Engineer: The target is a DUF3077 domain-containing protein from Pseudomonadaceae.

Target sequence: MQHDDLANSLDECSGLIGQAKISQGTRNHLLSQASIYALFLSDLSSGRLTPDRSHGNAVNSMLELISEFCSQVRTALNTHQAE

Starting binder: MKKYTKEELKKKVKKAKKLSPKQKRKVLRLIDEYLGKISAEEFMYEFLALIPEDIENNPEGYKEIYLEIKESLENQ

Here is the predicted structure of the unmutated complex.
Amino acid sequence: MQHDDLANSLDECSGLIGQAKISQGTRNHLLSQASIYALFLSDLSSGRLTPDRSHGNAVNSMLELISEFCSQVRTALNTHQAE
Amino acid sequence: MKKYTKEELKKKVKKAKKLSPKQKRKVLRLIDEYLGKISAEEFMYEFLALIPEDIENNPEGYKEIYLEIKESLENQ
């Protein structure tokens, strides 16, 4: 599963948001979004969900949205580094 | 889930200062539809997954109400 990798990506994106040259309103918006996603991932990785039933579609959809959020943050805040 | 807990949560949603009336109605429908049919933990995960676009549009408001609902359900 991608939960640990996604959590790491989200944490990195939160750092990018925190240091970006953006308005405080935009920063608060993005950090709040990242914070909700982090709460979801933390609850999921702690094993509080009962995994075998009807949760799979909702969980997978949320994981895809979190992944897309991280991708969009990196693209929008573009840390152009020689890689 | 007990009737009183559901009604208490609905009152909190109705008083949420960072949600629009339309946003409140959607949360109230989700509470009525899901709470009591599935576990509190299942509800919280389903709740967030059912409102991804709403979260993107108003993450501050939905973060606030999510934490209030979660706290209420966990403290039962």

Analyst: All structures and outcomes here are computed predictions, untested by experiment.

Engineer: Is the E42Q+Y45T+P59S variant predicted to strengthen or weaken binding?

Analyst: Predicted to weaken it greatly, leaving no reliable pose. In the starting binder, Glu42 rests on target His55, Tyr45 on target Phe40 and Leu49, and Pro59 on target His29, Ser32 and Gln33. Threonine may be too small to replace the ring, but the three mutations cannot be separated.

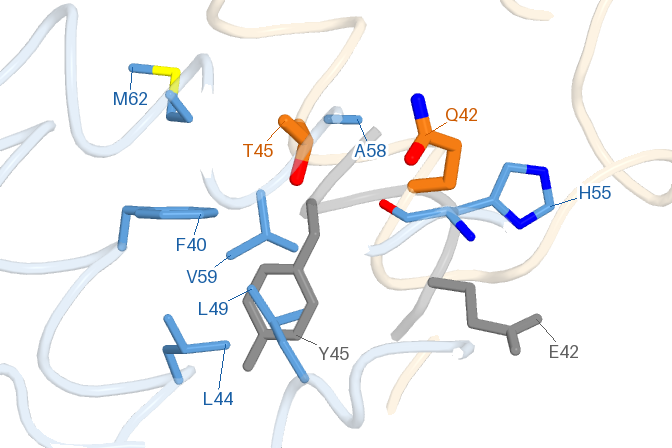
Y45T and E42Q near target Phe40, Leu49 and His55, with old side chains gray, new ones orange and target residues blue. Dashes in these pictures mark polar contacts in a single prediction; the text counts only contacts that most of the models share.

Engineer: Does E60L+K63E reduce predicted binding?

Analyst: Yes, sharply, and the model cannot place the binder with confidence. Binder Glu60 only grazes target Ser32, while Lys63 hydrogen-bonds to target Ser35 and lies against Ile36. A carboxylate may suit that partly nonpolar patch poorly, though either mutation could be responsible.

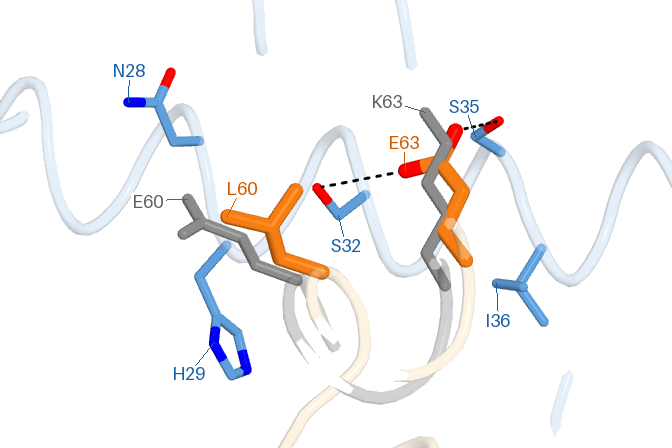
K63E and E60L beside target Ser32, Ser35 and Ile36.

Engineer: Would the binder be expected to bind better or worse after Y45F+E56P+K70R?

Analyst: Neither, it should be similar. The binder's ring at 45 keeps target Leu49 and trades Phe40 for Pro51 and His55. Binder Pro56 retains the backbone hydrogen bond to target His29, and Arg70 retains the salt bridge to target Asp43 but approaches the positive Arg48. Gains and losses may cancel, and the starting binder remains the working design.

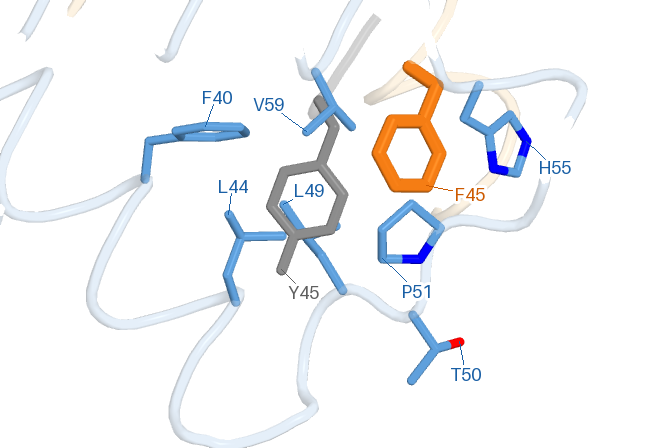
Y45F among target Phe40, Leu49, Pro51 and His55.

Engineer: Characterise the predicted effect of P59R.

Analyst: Very unfavourable: no dependable complex emerges. Binder Pro59, in helix 4, fits against target His29, Ser32 and Gln33. A long, charged arginine probably cannot occupy the space that suits this compact ring.

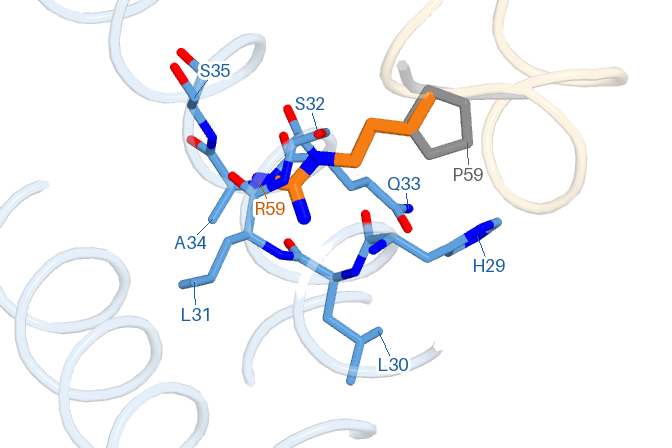
P59R overlaid on the working design's pose, near target His29, Ser32 and Gln33.

Engineer: If E41L+E60L+K63R+L67F were the only difference from the working design, would predicted binding remain the same?

Analyst: No, it would fall steeply, with the pose left uncertain. The mutations alter binder Glu41 against target Arg48, Lys63 against target Ser35 and Ile36, and Leu67 against target Leu39. E60L has now appeared in two heavy losses, but never alone.

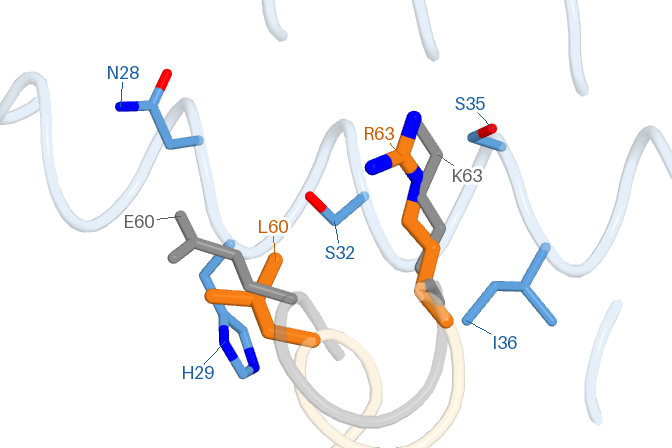
K63R and E60L near target Ser32, Ser35 and Ile36.

Engineer: Does N57T make this a better binder in the prediction?

Analyst: No, a far worse one, without a trustworthy pose. Binder Asn57 hardly reaches target His29, so contacts do not explain it. A beta-branched threonine might disturb the end of the binder's helix 3.

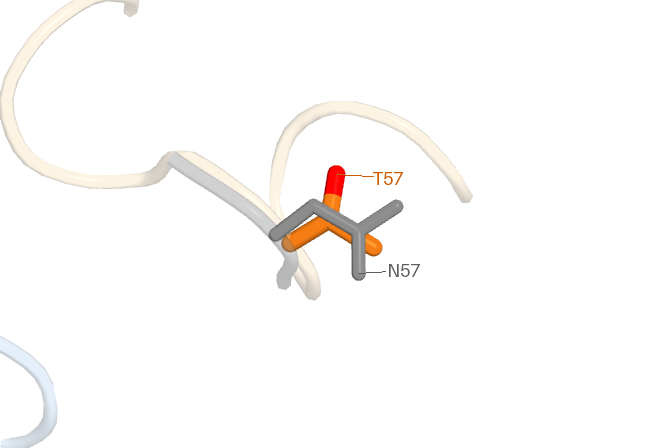
N57T, with no target residue close enough to be drawn.

Engineer: Is E41Q+P52A+K70R predicted to strengthen or weaken binding?

Analyst: Predicted to strengthen it, and this becomes the working design. Binder Glu41 lay against target Arg48, whereas the neutral Gln41 rests on target Leu49 and Thr50 and donates a hydrogen bond to the Thr50 backbone. Binder Ala52 mostly gives up proline's contact with target Leu65, and Arg70 keeps the bridge to target Asp43. Binder Met44 also gains target Leu49, and Ile55 gains target Tyr37 and Met62. Closer nonpolar packing may help, though no single mutation can take the credit.

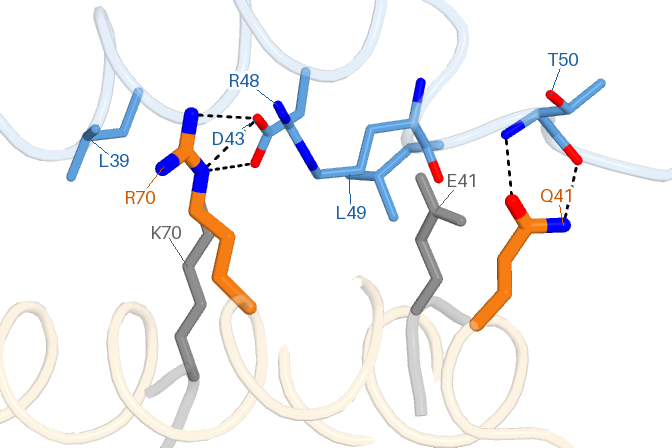
E41Q and K70R with target Asp43, Arg48, Leu49 and Thr50.

Engineer: Does E60W+E74Q reduce predicted binding?

Analyst: Yes, it does. Binder Trp60 makes fuller contact with target Ser32, but Gln74 loses the salt bridge that Glu74 makes with target Arg48. A large ring on a small polar residue may be poor compensation for that charge pair.

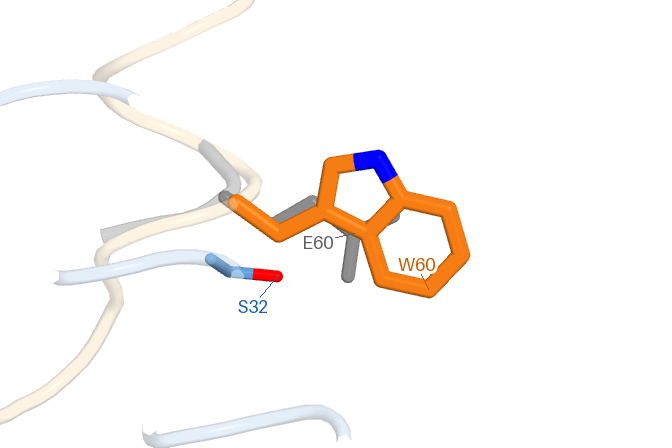
E60W beside target Ser32.

Engineer: Would modelled binding be better or worse after E42F+Y66R?

Analyst: Much worse, apparently, with no settled pose. Binder Glu42 touches target His55, and Tyr66 covers target Leu39 while hydrogen-bonding to Asp43. Arginine could in principle pair with that aspartate, but it gives up the aromatic face. The new phenylalanine could also be to blame.

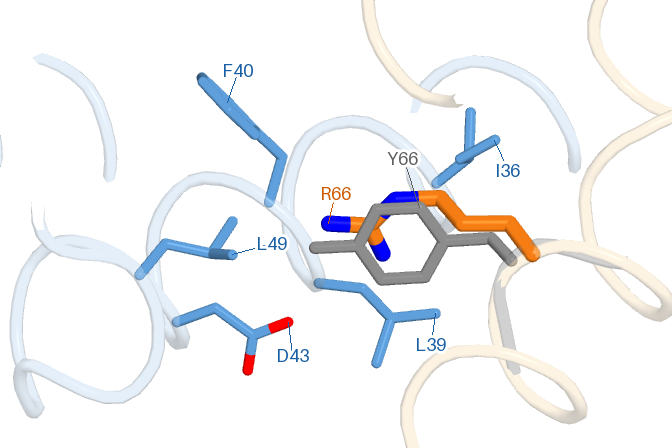
Y66R overlaid on the working design's pose, near target Ile36, Leu39 and Asp43.

Engineer: What is the predicted effect of P59S on its own?

Analyst: Unfavourable: binding suffers. Binder Ser59 adds hydrogen bonds to target Ser32 and the Gln33 backbone, yet loses target His29, and binder Ile55 comes away from target Met62. Taken with the arginine result, this suggests that proline's shape and rigidity matter more than polar bonds here.

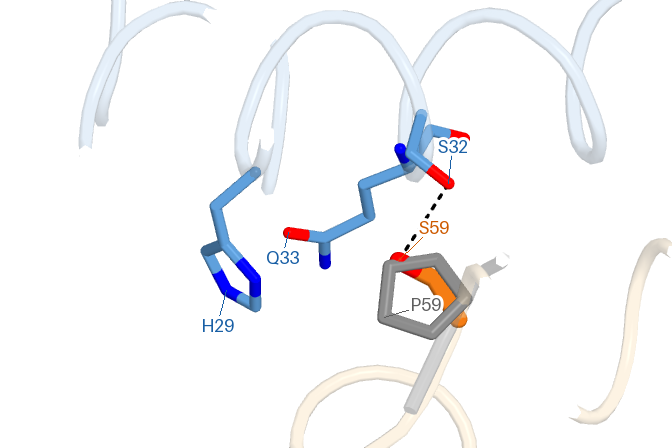
P59S against target His29, Ser32 and Gln33.

Engineer: With K63L as the only difference, would predicted binding remain the same?

Analyst: No, it would increase, so the working design takes Leu63. Binder Lys63 hydrogen-bonds to target Ser35 and touches Ile36 and Leu39. Leucine forgoes the bond and sits against target Ser32, Ser35 and Ile36. This patch seems to prefer an uncharged, nonpolar side chain, consistent with the losses in variants carrying glutamate or arginine here.

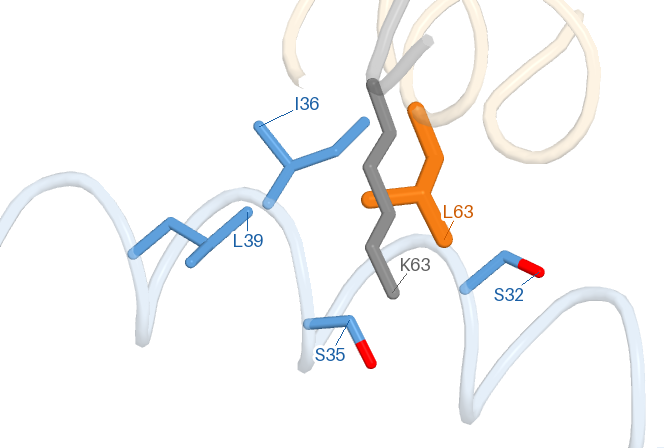
K63L among target Ser32, Ser35, Ile36 and Leu39.

Engineer: Does Q23E+E42D+Y45F+L73M make a better predicted binder?

Analyst: Yes, and all four are carried forward. Binder Glu42 sat near the like-charged target Asp52, while the shorter Asp42 hydrogen-bonds to target His55. Binder Phe45 keeps tyrosine's contacts with target Leu49, Pro51, His55 and Val59, a largely nonpolar site that apparently needs no hydroxyl. Binder positions 23 and 73 make no consistent target contact. The new bond is a plausible contributor, but it is not isolated.

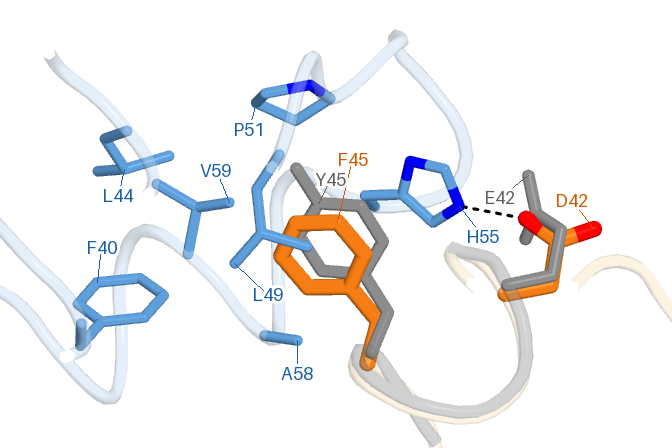
Y45F and E42D near target Leu49, Pro51, His55 and Val59.

Engineer: Is A52Y+I55V predicted to strengthen or weaken binding?

Analyst: Predicted to weaken it. Binder Tyr52 reaches target Ser61 and Leu65, where alanine made little contact. Binder Val55, one carbon smaller than isoleucine, keeps target Ile36 and Tyr37 but loses Met62. Underfilling that hydrophobic site may be the cost, or the tyrosine may be too bulky.

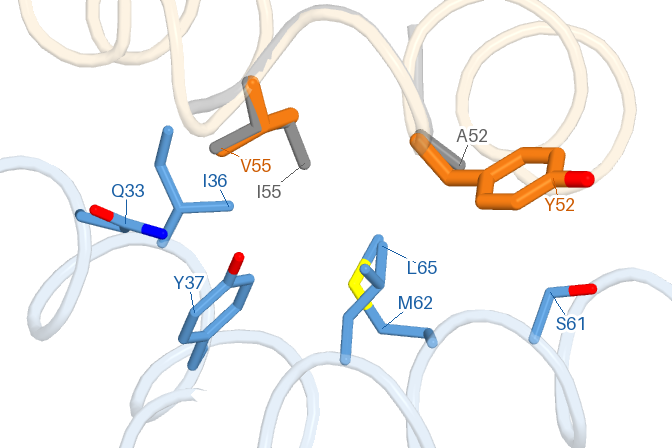
I55V and A52Y with target Ile36, Tyr37, Ser61, Met62 and Leu65.

Engineer: Does M44I reduce predicted binding?

Analyst: No, binding holds. Either side chain rests on target Leu49, so nonpolar contact seems to matter more than exact shape. The working design keeps Met44.

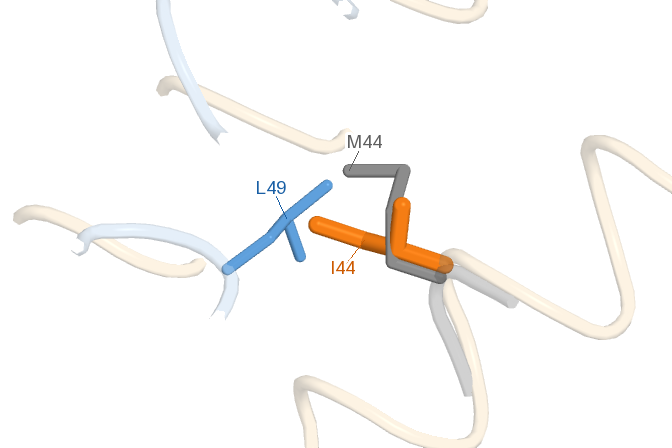
M44I next to target Leu49.

Engineer: Would the binder be expected to bind better or worse after E53D+I69V?

Analyst: Better, and both join the working design. Binder Glu53 had no lasting target contact, Asp53 just brushes target Leu65, and binder position 69 has no consistent contact either way. Elsewhere, binder Gln41 gains a hydrogen bond to the target's Arg48 backbone while losing other contacts. The contacts offer no clear explanation.

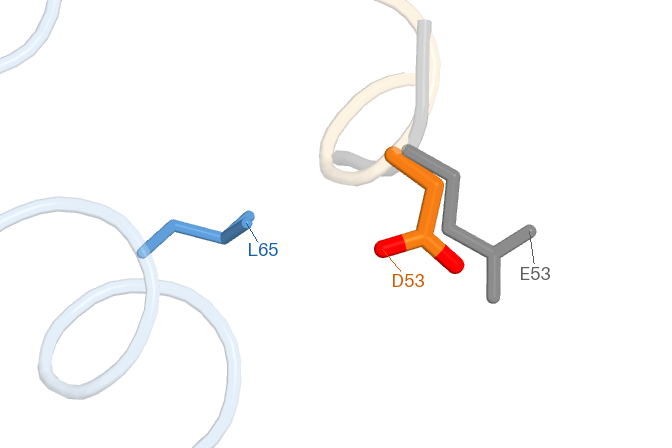
E53D near target Leu65.

Engineer: Characterise the predicted effect of L48Y+L67E.

Analyst: Strongly unfavourable. Binder Tyr48 keeps leucine's contacts with target Phe40 and Met62 and adds Leu49, but binder Met44 loses that same Leu49, and Gln41 loses its bond to the target's Arg48 backbone. Binder Glu67 largely abandons target Leu39, which Leu67 covered. Crowding by the ring and a charge beside a hydrophobic residue are both plausible causes.

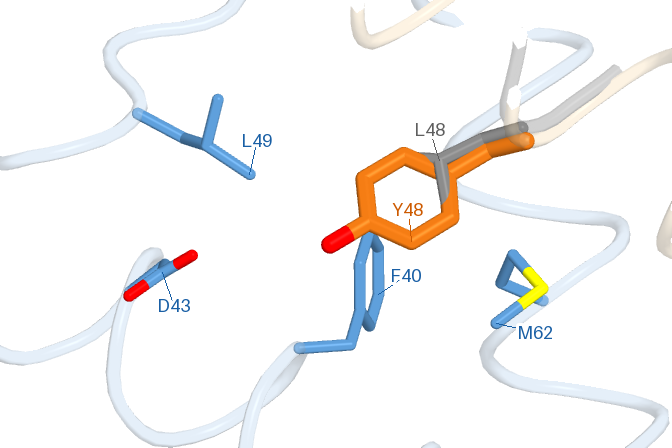
L48Y among target Phe40, Leu49 and Met62.

Engineer: If I55W+P59E+R70I were the only difference, would predicted binding remain the same?

Analyst: No, it would drop drastically, and no convincing pose remains. Binder Ile55 fits against target Ile36, Tyr37 and Met62, where tryptophan may be too large. Binder Pro59 has already proved hard to replace, and Ile70 cannot form arginine's salt bridge to target Asp43. Any of these could contribute.

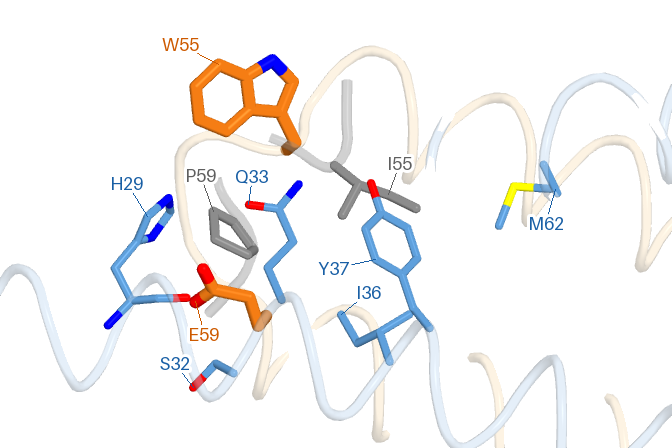
I55W and P59E near target His29, Gln33, Ile36, Tyr37 and Met62.

Engineer: Which design is best overall?

Analyst: The one carrying Q23E+E41Q+E42D+Y45F+P52A+E53D+K63L+I69V+K70R+L73M. It is predicted to bind far better than the start, with a confidently modelled interface.

Final binder: MKKYTKEELKKKVKKAKKLSPKEKRKVLRLIDEYLGKISAQDFMFEFLALIADDIENNPEGYLEIYLEVRESMENQ

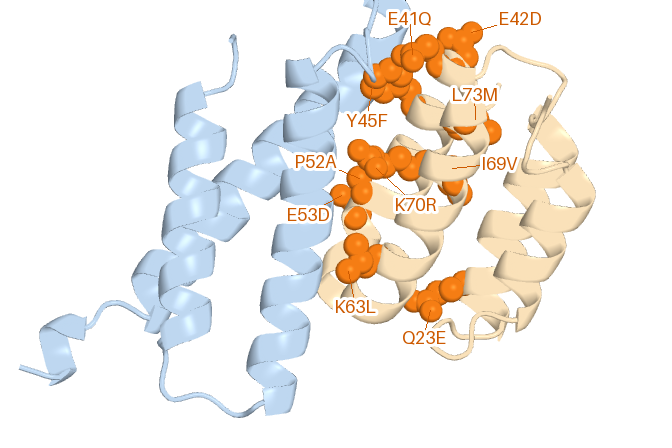
The final complex, with the target pale blue, the binder pale orange and side chains that differ from the start as orange spheres.

Engineer: What does this target want from a binder?

Analyst: The predictions favor a snug nonpolar face on binder helices 3 and 4. Binder Phe45 and methionine or isoleucine at 44 cover target Leu49. Binder Leu48 and Ile55 meet target Phe40, Ile36, Tyr37 and Met62, while Leu63, Tyr66 and Leu67 follow the target helix from Ser32 to Leu39. Mutations made alone give the clearest support to binder Pro59, Asn57 and Leu63.

At the edges, the favored design has binder Gln41 bonding to the target's loop backbone, Asp42 to target His55 and the Glu56 backbone to target His29. Binder Arg70 pairs with target Asp43, and Glu74 lies by target Arg48.

The predictions argue against replacing binder Pro59 or putting threonine at 57. More tentatively, since these mutations come in groups, they discourage charges at binder positions 63, 66 and 67, larger rings at 48 and 55, smaller side chains at 45 and 55, hydrophobic residues at 60, and removing the charges at 70 and 74.